Client: The target is Polyketide cyclase / dehydrase and lipid transport.

Target sequence: MWSVEVTGECSATPAQVFGVLAEPEKWSEWNKGVLRIEMHGPFRAGTTAVMVLPDSTRLPFRFGWVEAGKGFEDVTEVPDAGVVVRVRHALSPTERGTRITYRCEVDGPEPVAREVGALVTSDFADVIAALGLRAEQLGK

Starting minibinder sequence: MEEYLKEVKALFLGYVETKEEILAVLKKAVKILEENKKGNEPLVDKLIEKLKEAIEEIDAMKSDEEAQEKYREVKHEAFVLIAKILDNQ

Structure prediction before any mutation:
Amino acid sequence: MWSVEVTGECSATPAQVFGVLAEPEKWSEWNKGVLRIEMHGPFRAGTTAVMVLPDSTRLPFRFGWVEAGKGFEDVTEVPDAGVVVRVRHALSPTERGTRITYRCEVDGPEPVAREVGALVTSDFADVIAALGLRAEQLGK
Amino acid sequence: MEEYLKEVKALFLGYVETKEEILAVLKKAVKILEENKKGNEPLVDKLIEKLKEAIEEIDAMKSDEEAQEKYREVKHEAFVLIAKILDNQ
Repeated sequence: MWSVEVTGECSATPAQVFGVLAEPEKWSEWNKGVLRIEMHGPFRAGTTAVMVLPDSTRLPFRFGWVEAGKGFEDVTEVPDAGVVVRVRHALSPTERGTRITYRCEVDGPEPVAREVGALVTSDFADVIAALGLRAEQLGK
Repeated sequence: MEEYLKEVKALFLGYVETKEEILAVLKKAVKILEENKKGNEPLVDKLIEKLKEAIEEIDAMKSDEEAQEKYREVKHEAFVLIAKILDNQ
């Protein structure tokens, strides 16, 4: 299993940050890695969706768990590459706001797991910063 | 960092159903590699050759199912080669 964890902090509360995450149809407004999200149900555990990338690549996935104010997990099965990608989006309170943690775990054979994980996590720092900024702006 | 290799990897993660969609992805991957390759890069040349061979084989297939099976094999080989390319930087 391959894994990477990236953290950032912002001044918005966990509820404010979660509010941004809870609207997947608006993720493209702050996450440059997303052209759109096609939801196949409500934002909750088990719901399937498709992430459409800026180059129109389509990535089907599902929500593994969703906990209001605390975060969620998305699960992408890539049977054609023999890997499963799990990304946890966790929020924890700090004295000044929220610590945002993205953890990626890739289960599958090397070197494919490593290369898929490196791709998936390459923009995590930028995405976390954009999420924090968006939550701060909306909480004004 | 080889940003064009990230683009090629992203193409291979995408969902496709038909032989025609598979061929389009493979042809796009070859185009990206050929346009961004720097001079004499034998591993990149090998990757391009593998993808071109796959395009010819898949084009000759009659069904989406056959194309998908071959595509899975090609993607695995492509990720292995990309890992070697990146390890040599």

Consultant: All structures and binding outcomes here are computational predictions, and none has been measured.

Client: What does changing the binder's alanine 83 to serine do?

Consultant: It is predicted to weaken binding. Ala83, in helix 4, rests against the target's Pro111 and Glu115, and with serine the binder cannot be placed reliably. A hydroxyl may be costly to bury there.

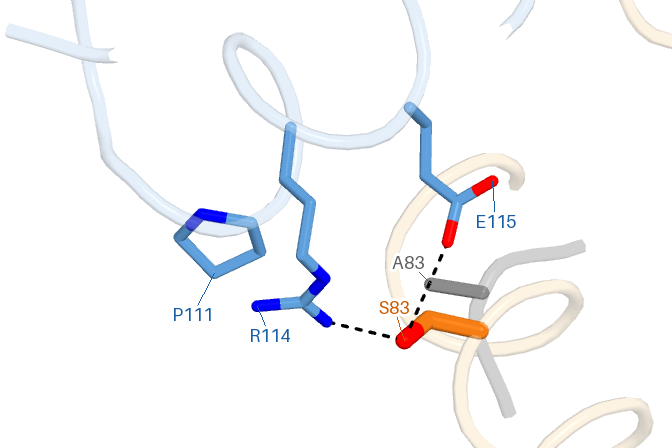
Alanine 83 (gray) to serine (orange), with target residues Pro111, Arg114 and Glu115 in blue. Throughout, dashed lines are the polar contacts of just the one model drawn; some don't hold up in repeat predictions, and the text doesn't count them.

Client: And arginine 72 to leucine?

Consultant: This design is less likely to bind, by the model. Arg72, in helix 4, forms a salt bridge with the target's Asp80. Leucine leaves the binding arrangement uncertain, perhaps because this baseline needs the charge pair or tolerates a greasy replacement poorly.

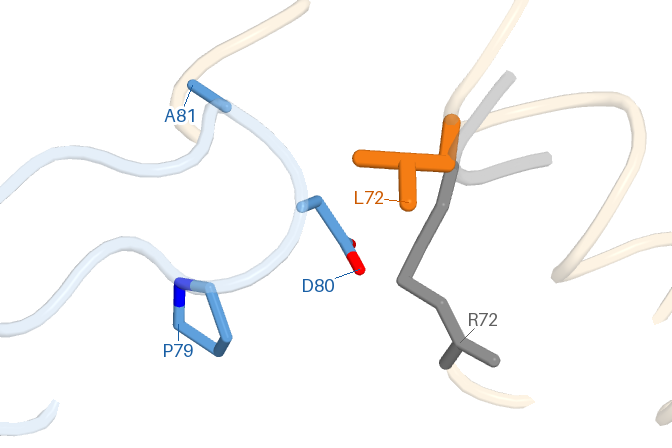
Arginine 72 to leucine, beside target Pro79, Asp80 and Ala81.

Client: What about alanine 83 to glycine?

Consultant: It is predicted to destabilize the complex, and no dependable placement emerges. Glycine removes the methyl that meets target Pro111 and Glu115, and may also loosen the helix.

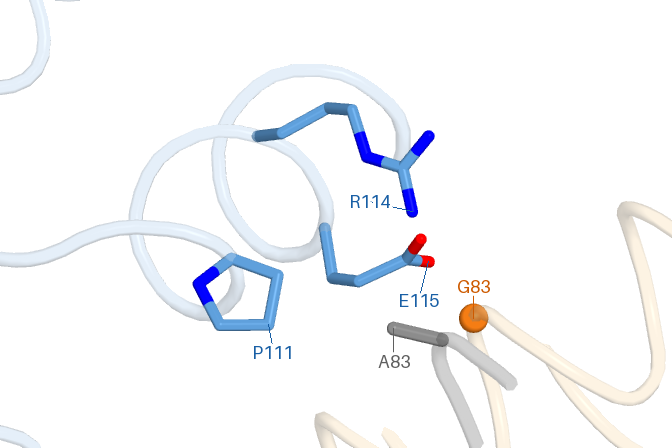
Alanine 83 to glycine, near target Pro111, Arg114 and Glu115.

Client: Phenylalanine 79 to leucine?

Consultant: The design is predicted to bind worse. Phe79, in helix 4, lies across the target's Val112, Glu115 and Val116. Leucine gives no clear docking, plausibly because it covers less of that patch than the ring does.

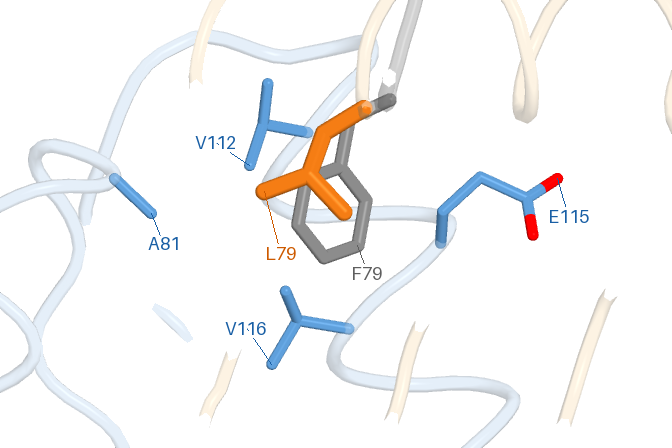
Phenylalanine 79 to leucine, with target Ala81, Val112, Glu115 and Val116.

Client: How does aspartate 87 to tryptophan fare?

Consultant: It is predicted to weaken binding, so the starting design remains the baseline. Asp87, late in helix 4, makes a salt bridge with target Arg114. Bulky, uncharged tryptophan cannot, which may explain why this binder's position is uncertain.

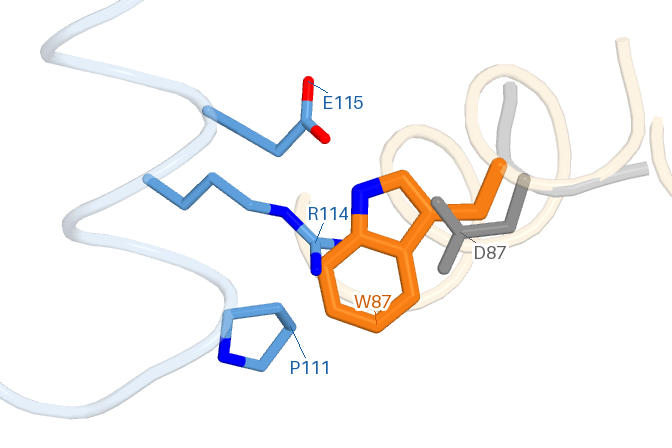
Aspartate 87 to tryptophan, overlaid on the earlier design's pose, with target Pro111, Arg114 and Glu115.

Client: And alanine 10 to isoleucine?

Consultant: This is predicted to strengthen binding and becomes the baseline. Ala10, in helix 1, only grazes the target's Thr57 and Leu119, whereas isoleucine sits against both. The added nonpolar contact probably outweighs the binder's Lys9 losing its contact with Leu119.

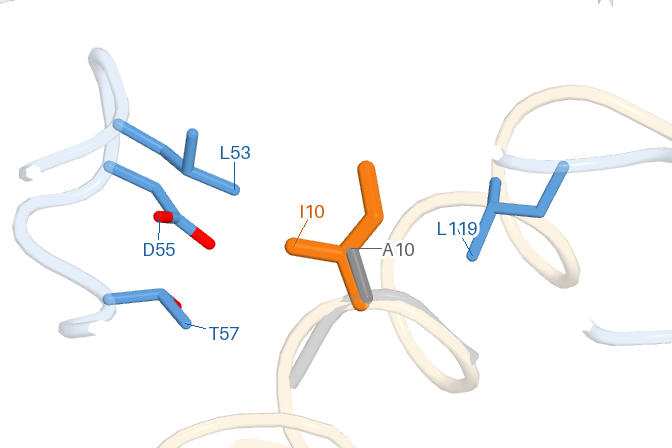
Alanine 10 to isoleucine, with target Leu53, Asp55, Thr57 and Leu119.

Client: Tyrosine 15 to isoleucine?

Consultant: It is predicted to bind worse than the new baseline. Tyr15, in a loop, touches target Pro60 and shares a backbone-to-backbone hydrogen bond with target Arg58. Isoleucine keeps both and adds packing against Arg58, but the binder's Leu13 loses contact with target Val116. Branching near the backbone may shift the loop.

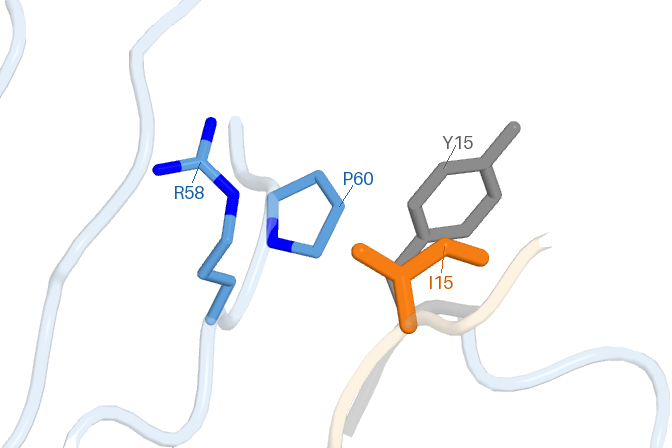
Tyrosine 15 to isoleucine, beside target Arg58 and Pro60.

Client: What about tyrosine 15 to phenylalanine?

Consultant: Predicted binding is about the same, so tyrosine stays. The backbone bond to target Arg58 and the contact with Pro60 persist, suggesting the hydroxyl contributes little.

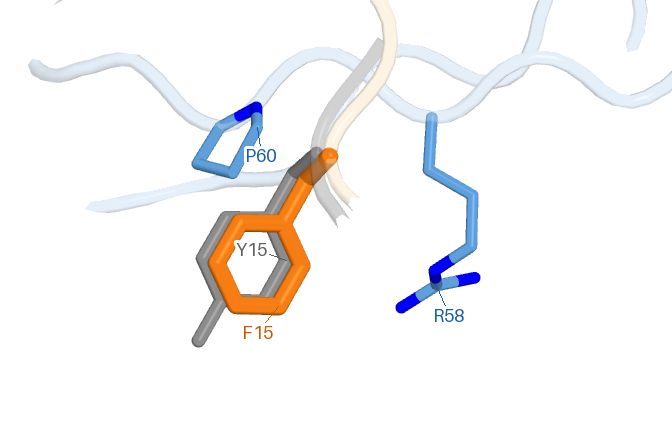
Tyrosine 15 to phenylalanine, beside target Arg58 and Pro60.

Client: Leucine 13 to alanine?

Consultant: This is predicted to destabilize the complex severely. Leu13, in helix 1, nestles against the target's Val116 and Leu119. With alanine there is no trustworthy bound arrangement, probably because a methyl is too short to cover this hydrophobic patch.

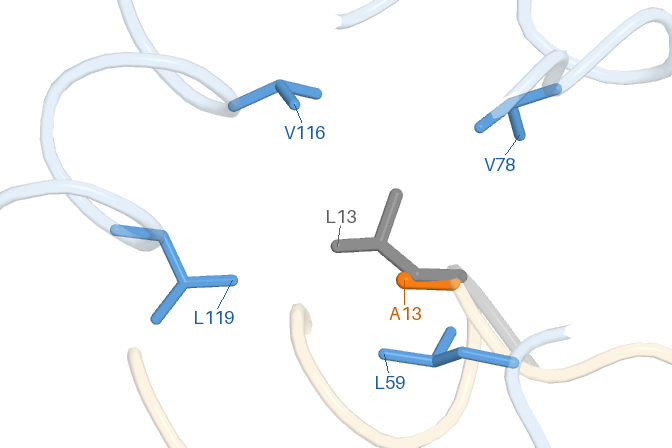
Leucine 13 to alanine, overlaid on the earlier design's pose, with target Leu59, Val78, Val116 and Leu119.

Client: How does leucine 5 to methionine do?

Consultant: The design is more likely to bind, by the model, and Met5 joins the baseline. Neither residue at this helix 1 position touches the target consistently, so the contacts do not explain the gain.

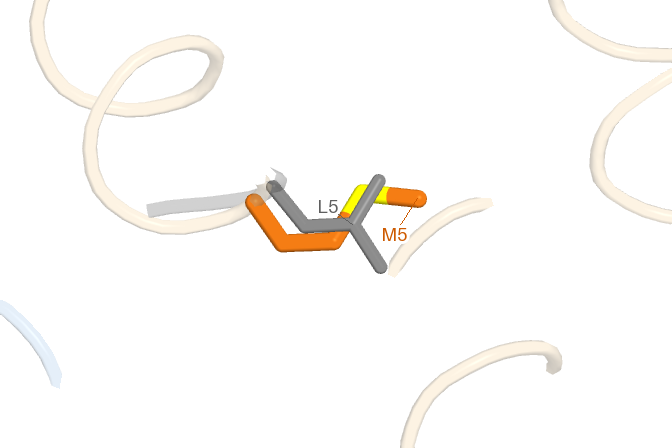
Leucine 5 to methionine, with no target residue close enough to draw.

Client: And histidine 76 to proline?

Consultant: It is predicted to stabilize the complex and is carried forward. His76, in helix 4, brushes target Val112. Proline lightly touches that residue and target Asp80 and Ala81, while the binder's Lys75 gains contact with Ala81. Proline usually disrupts helices, but here a local adjustment might suit the target's loop.

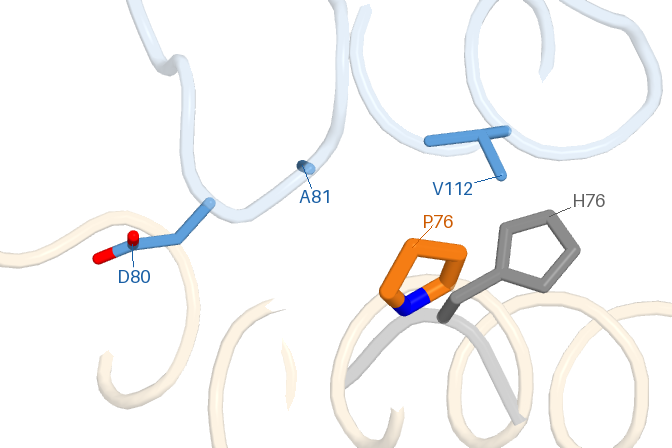
Histidine 76 to proline, near target Asp80, Ala81 and Val112.

Client: Lysine 75 to leucine?

Consultant: This design is predicted to bind far better and becomes the baseline. Lys75, in helix 4, contacts target Asp80 and Ala81, forming a salt bridge with the aspartate. Leucine retains only the packing against Asp80, which the binder's Tyr71 now meets too. Lysine may pay more for shedding water than its salt bridge returns, though the contacts do not fully explain so large a gain.

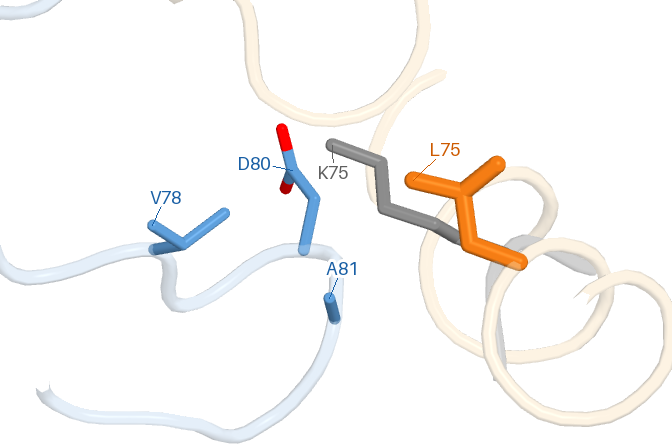
Lysine 75 to leucine, with target Val78, Asp80 and Ala81.

Client: What about tyrosine 15 to lysine?

Consultant: Predicted binding is essentially unchanged, and the baseline stands. Lysine preserves the backbone bond to target Arg58 and still leans on Pro60, so an aromatic ring seems unnecessary.

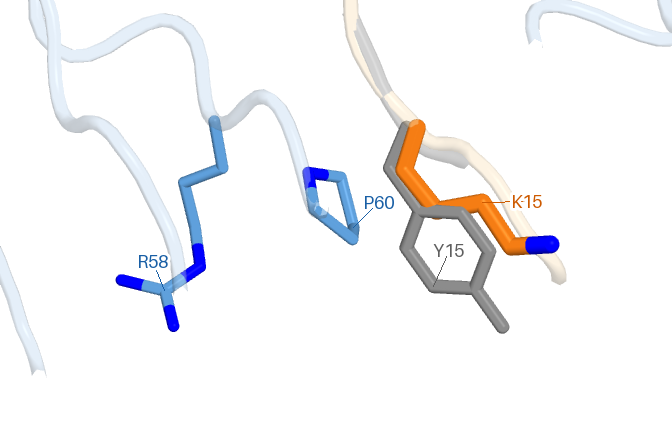
Tyrosine 15 to lysine, beside target Arg58 and Pro60.

Client: Arginine 72 to glycine?

Consultant: The design is about as likely to bind, by the model, and arginine stays. Glycine gives up the salt bridge and scarcely reaches target Asp80, so that charge pair appears dispensable in this baseline. The leucine mutation was made in the starting design, which prevents a direct comparison.

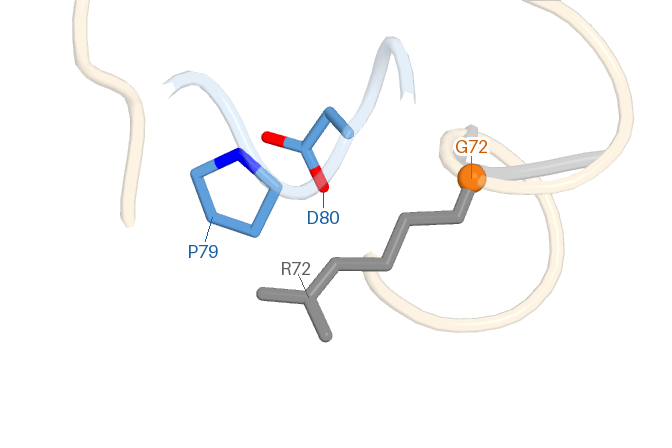
Arginine 72 to glycine, near target Pro79 and Asp80.

Client: And leucine 86 to lysine?

Consultant: The complex is predicted to be similarly stable, so the mutation is not kept. Leu86, in helix 4, only skims target Glu115. Lysine forms a salt bridge with it, and the binder's Asp87 no longer sits near that like charge. Competition from water may cancel these apparent benefits.

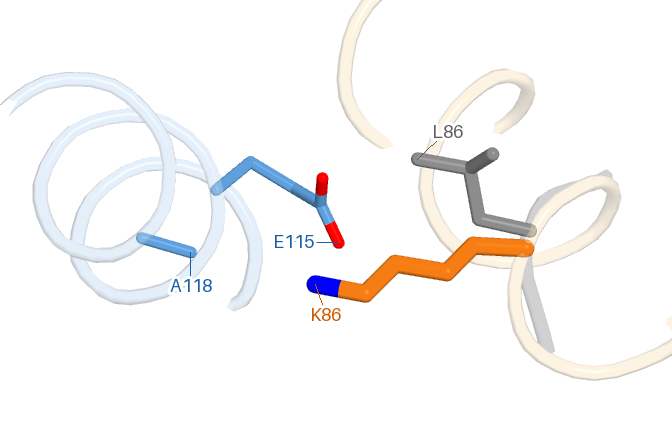
Leucine 86 to lysine, with target Glu115 and Ala118.

Client: Leucine 86 to asparagine?

Consultant: Predicted binding holds level, and leucine remains. Asparagine hydrogen-bonds to target Glu115, and the binder's Asp87 again loses its closeness to that glutamate. An added polar contact here seems to bring little.

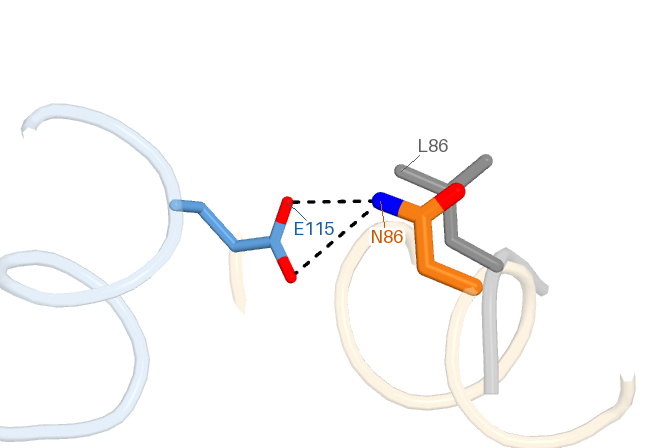
Leucine 86 to asparagine, beside target Glu115.

Client: How does arginine 72 to alanine fare?

Consultant: It is predicted to bind about as well as the baseline, which is retained. Like glycine, alanine loses the salt bridge and makes only faint contact with target Asp80, again suggesting this baseline can manage without it.

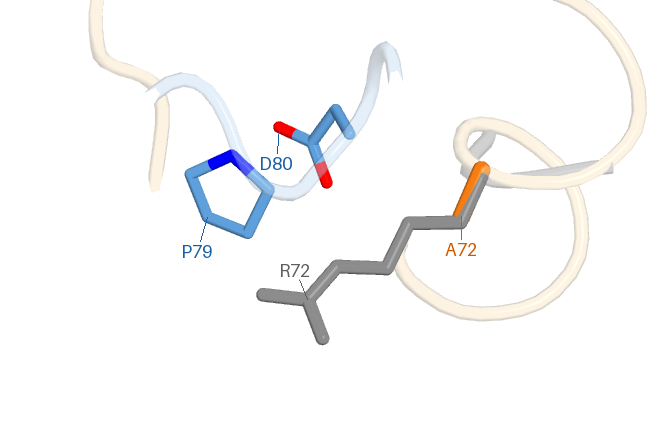
Arginine 72 to alanine, near target Pro79 and Asp80.

Client: And lysine 9 to aspartate?

Consultant: It is predicted to weaken binding. In this baseline Lys9, in helix 1, forms a salt bridge with target Glu115 and touches Leu119. Aspartate contacts both but puts negative charge beside the glutamate, the likely cause. Elsewhere, the binder's Pro76 and Phe79 settle against target Ala81, its Ala83 loses target Pro111, and its Asp87 is no longer near Glu115.

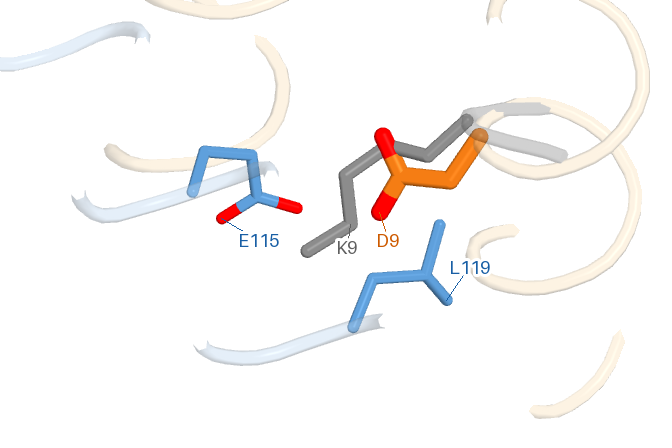
Lysine 9 to aspartate, with target Glu115 and Leu119.

Client: Which design is best overall?

Consultant: The one combining alanine 10 to isoleucine, leucine 5 to methionine, histidine 76 to proline and lysine 75 to leucine. It is predicted to bind far better than the start, with a confidently modelled interface.

Final sequence: MEEYMKEVKILFLGYVETKEEILAVLKKAVKILEENKKGNEPLVDKLIEKLKEAIEEIDAMKSDEEAQEKYREVLPEAFVLIAKILDNQ

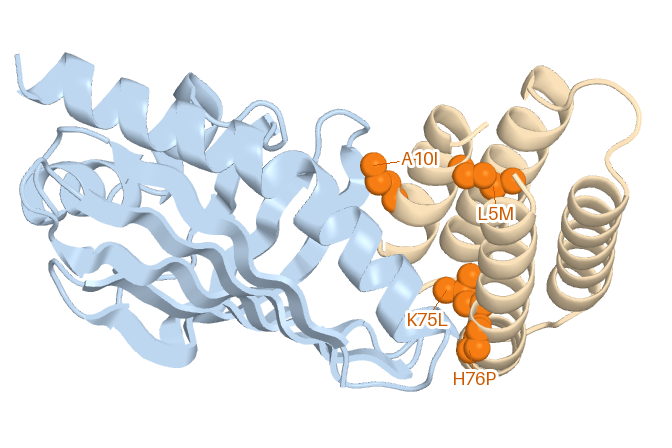
The whole final complex, with the target pale blue, the binder pale orange and side chains differing from the start as orange spheres.

Client: What does this target want from a binder?

Consultant: The predictions favor hydrophobic cover for the target's helix: binder Ile10 and Leu13 against Leu119, and the ring of binder Phe79 across Val112, Glu115 and Val116. Beside target Pro111, they prefer alanine at binder position 83. Near the target's Asp80 loop they favor Leu75 and Pro76, while Met5 helps for unexplained reasons.

The binder charges worth keeping appear to be Lys9, facing target Glu115, and Asp87, facing target Arg114. Binder position 15 bonds through its backbone and accepts tyrosine, phenylalanine or lysine. In the final design, position 72 tolerates small residues and position 86 polar ones.

The predictions argue against shrinking Leu13 or Phe79, and against aspartate at 9, isoleucine at 15, serine or glycine at 83, tryptophan at 87 and, at least in the starting design, leucine at 72.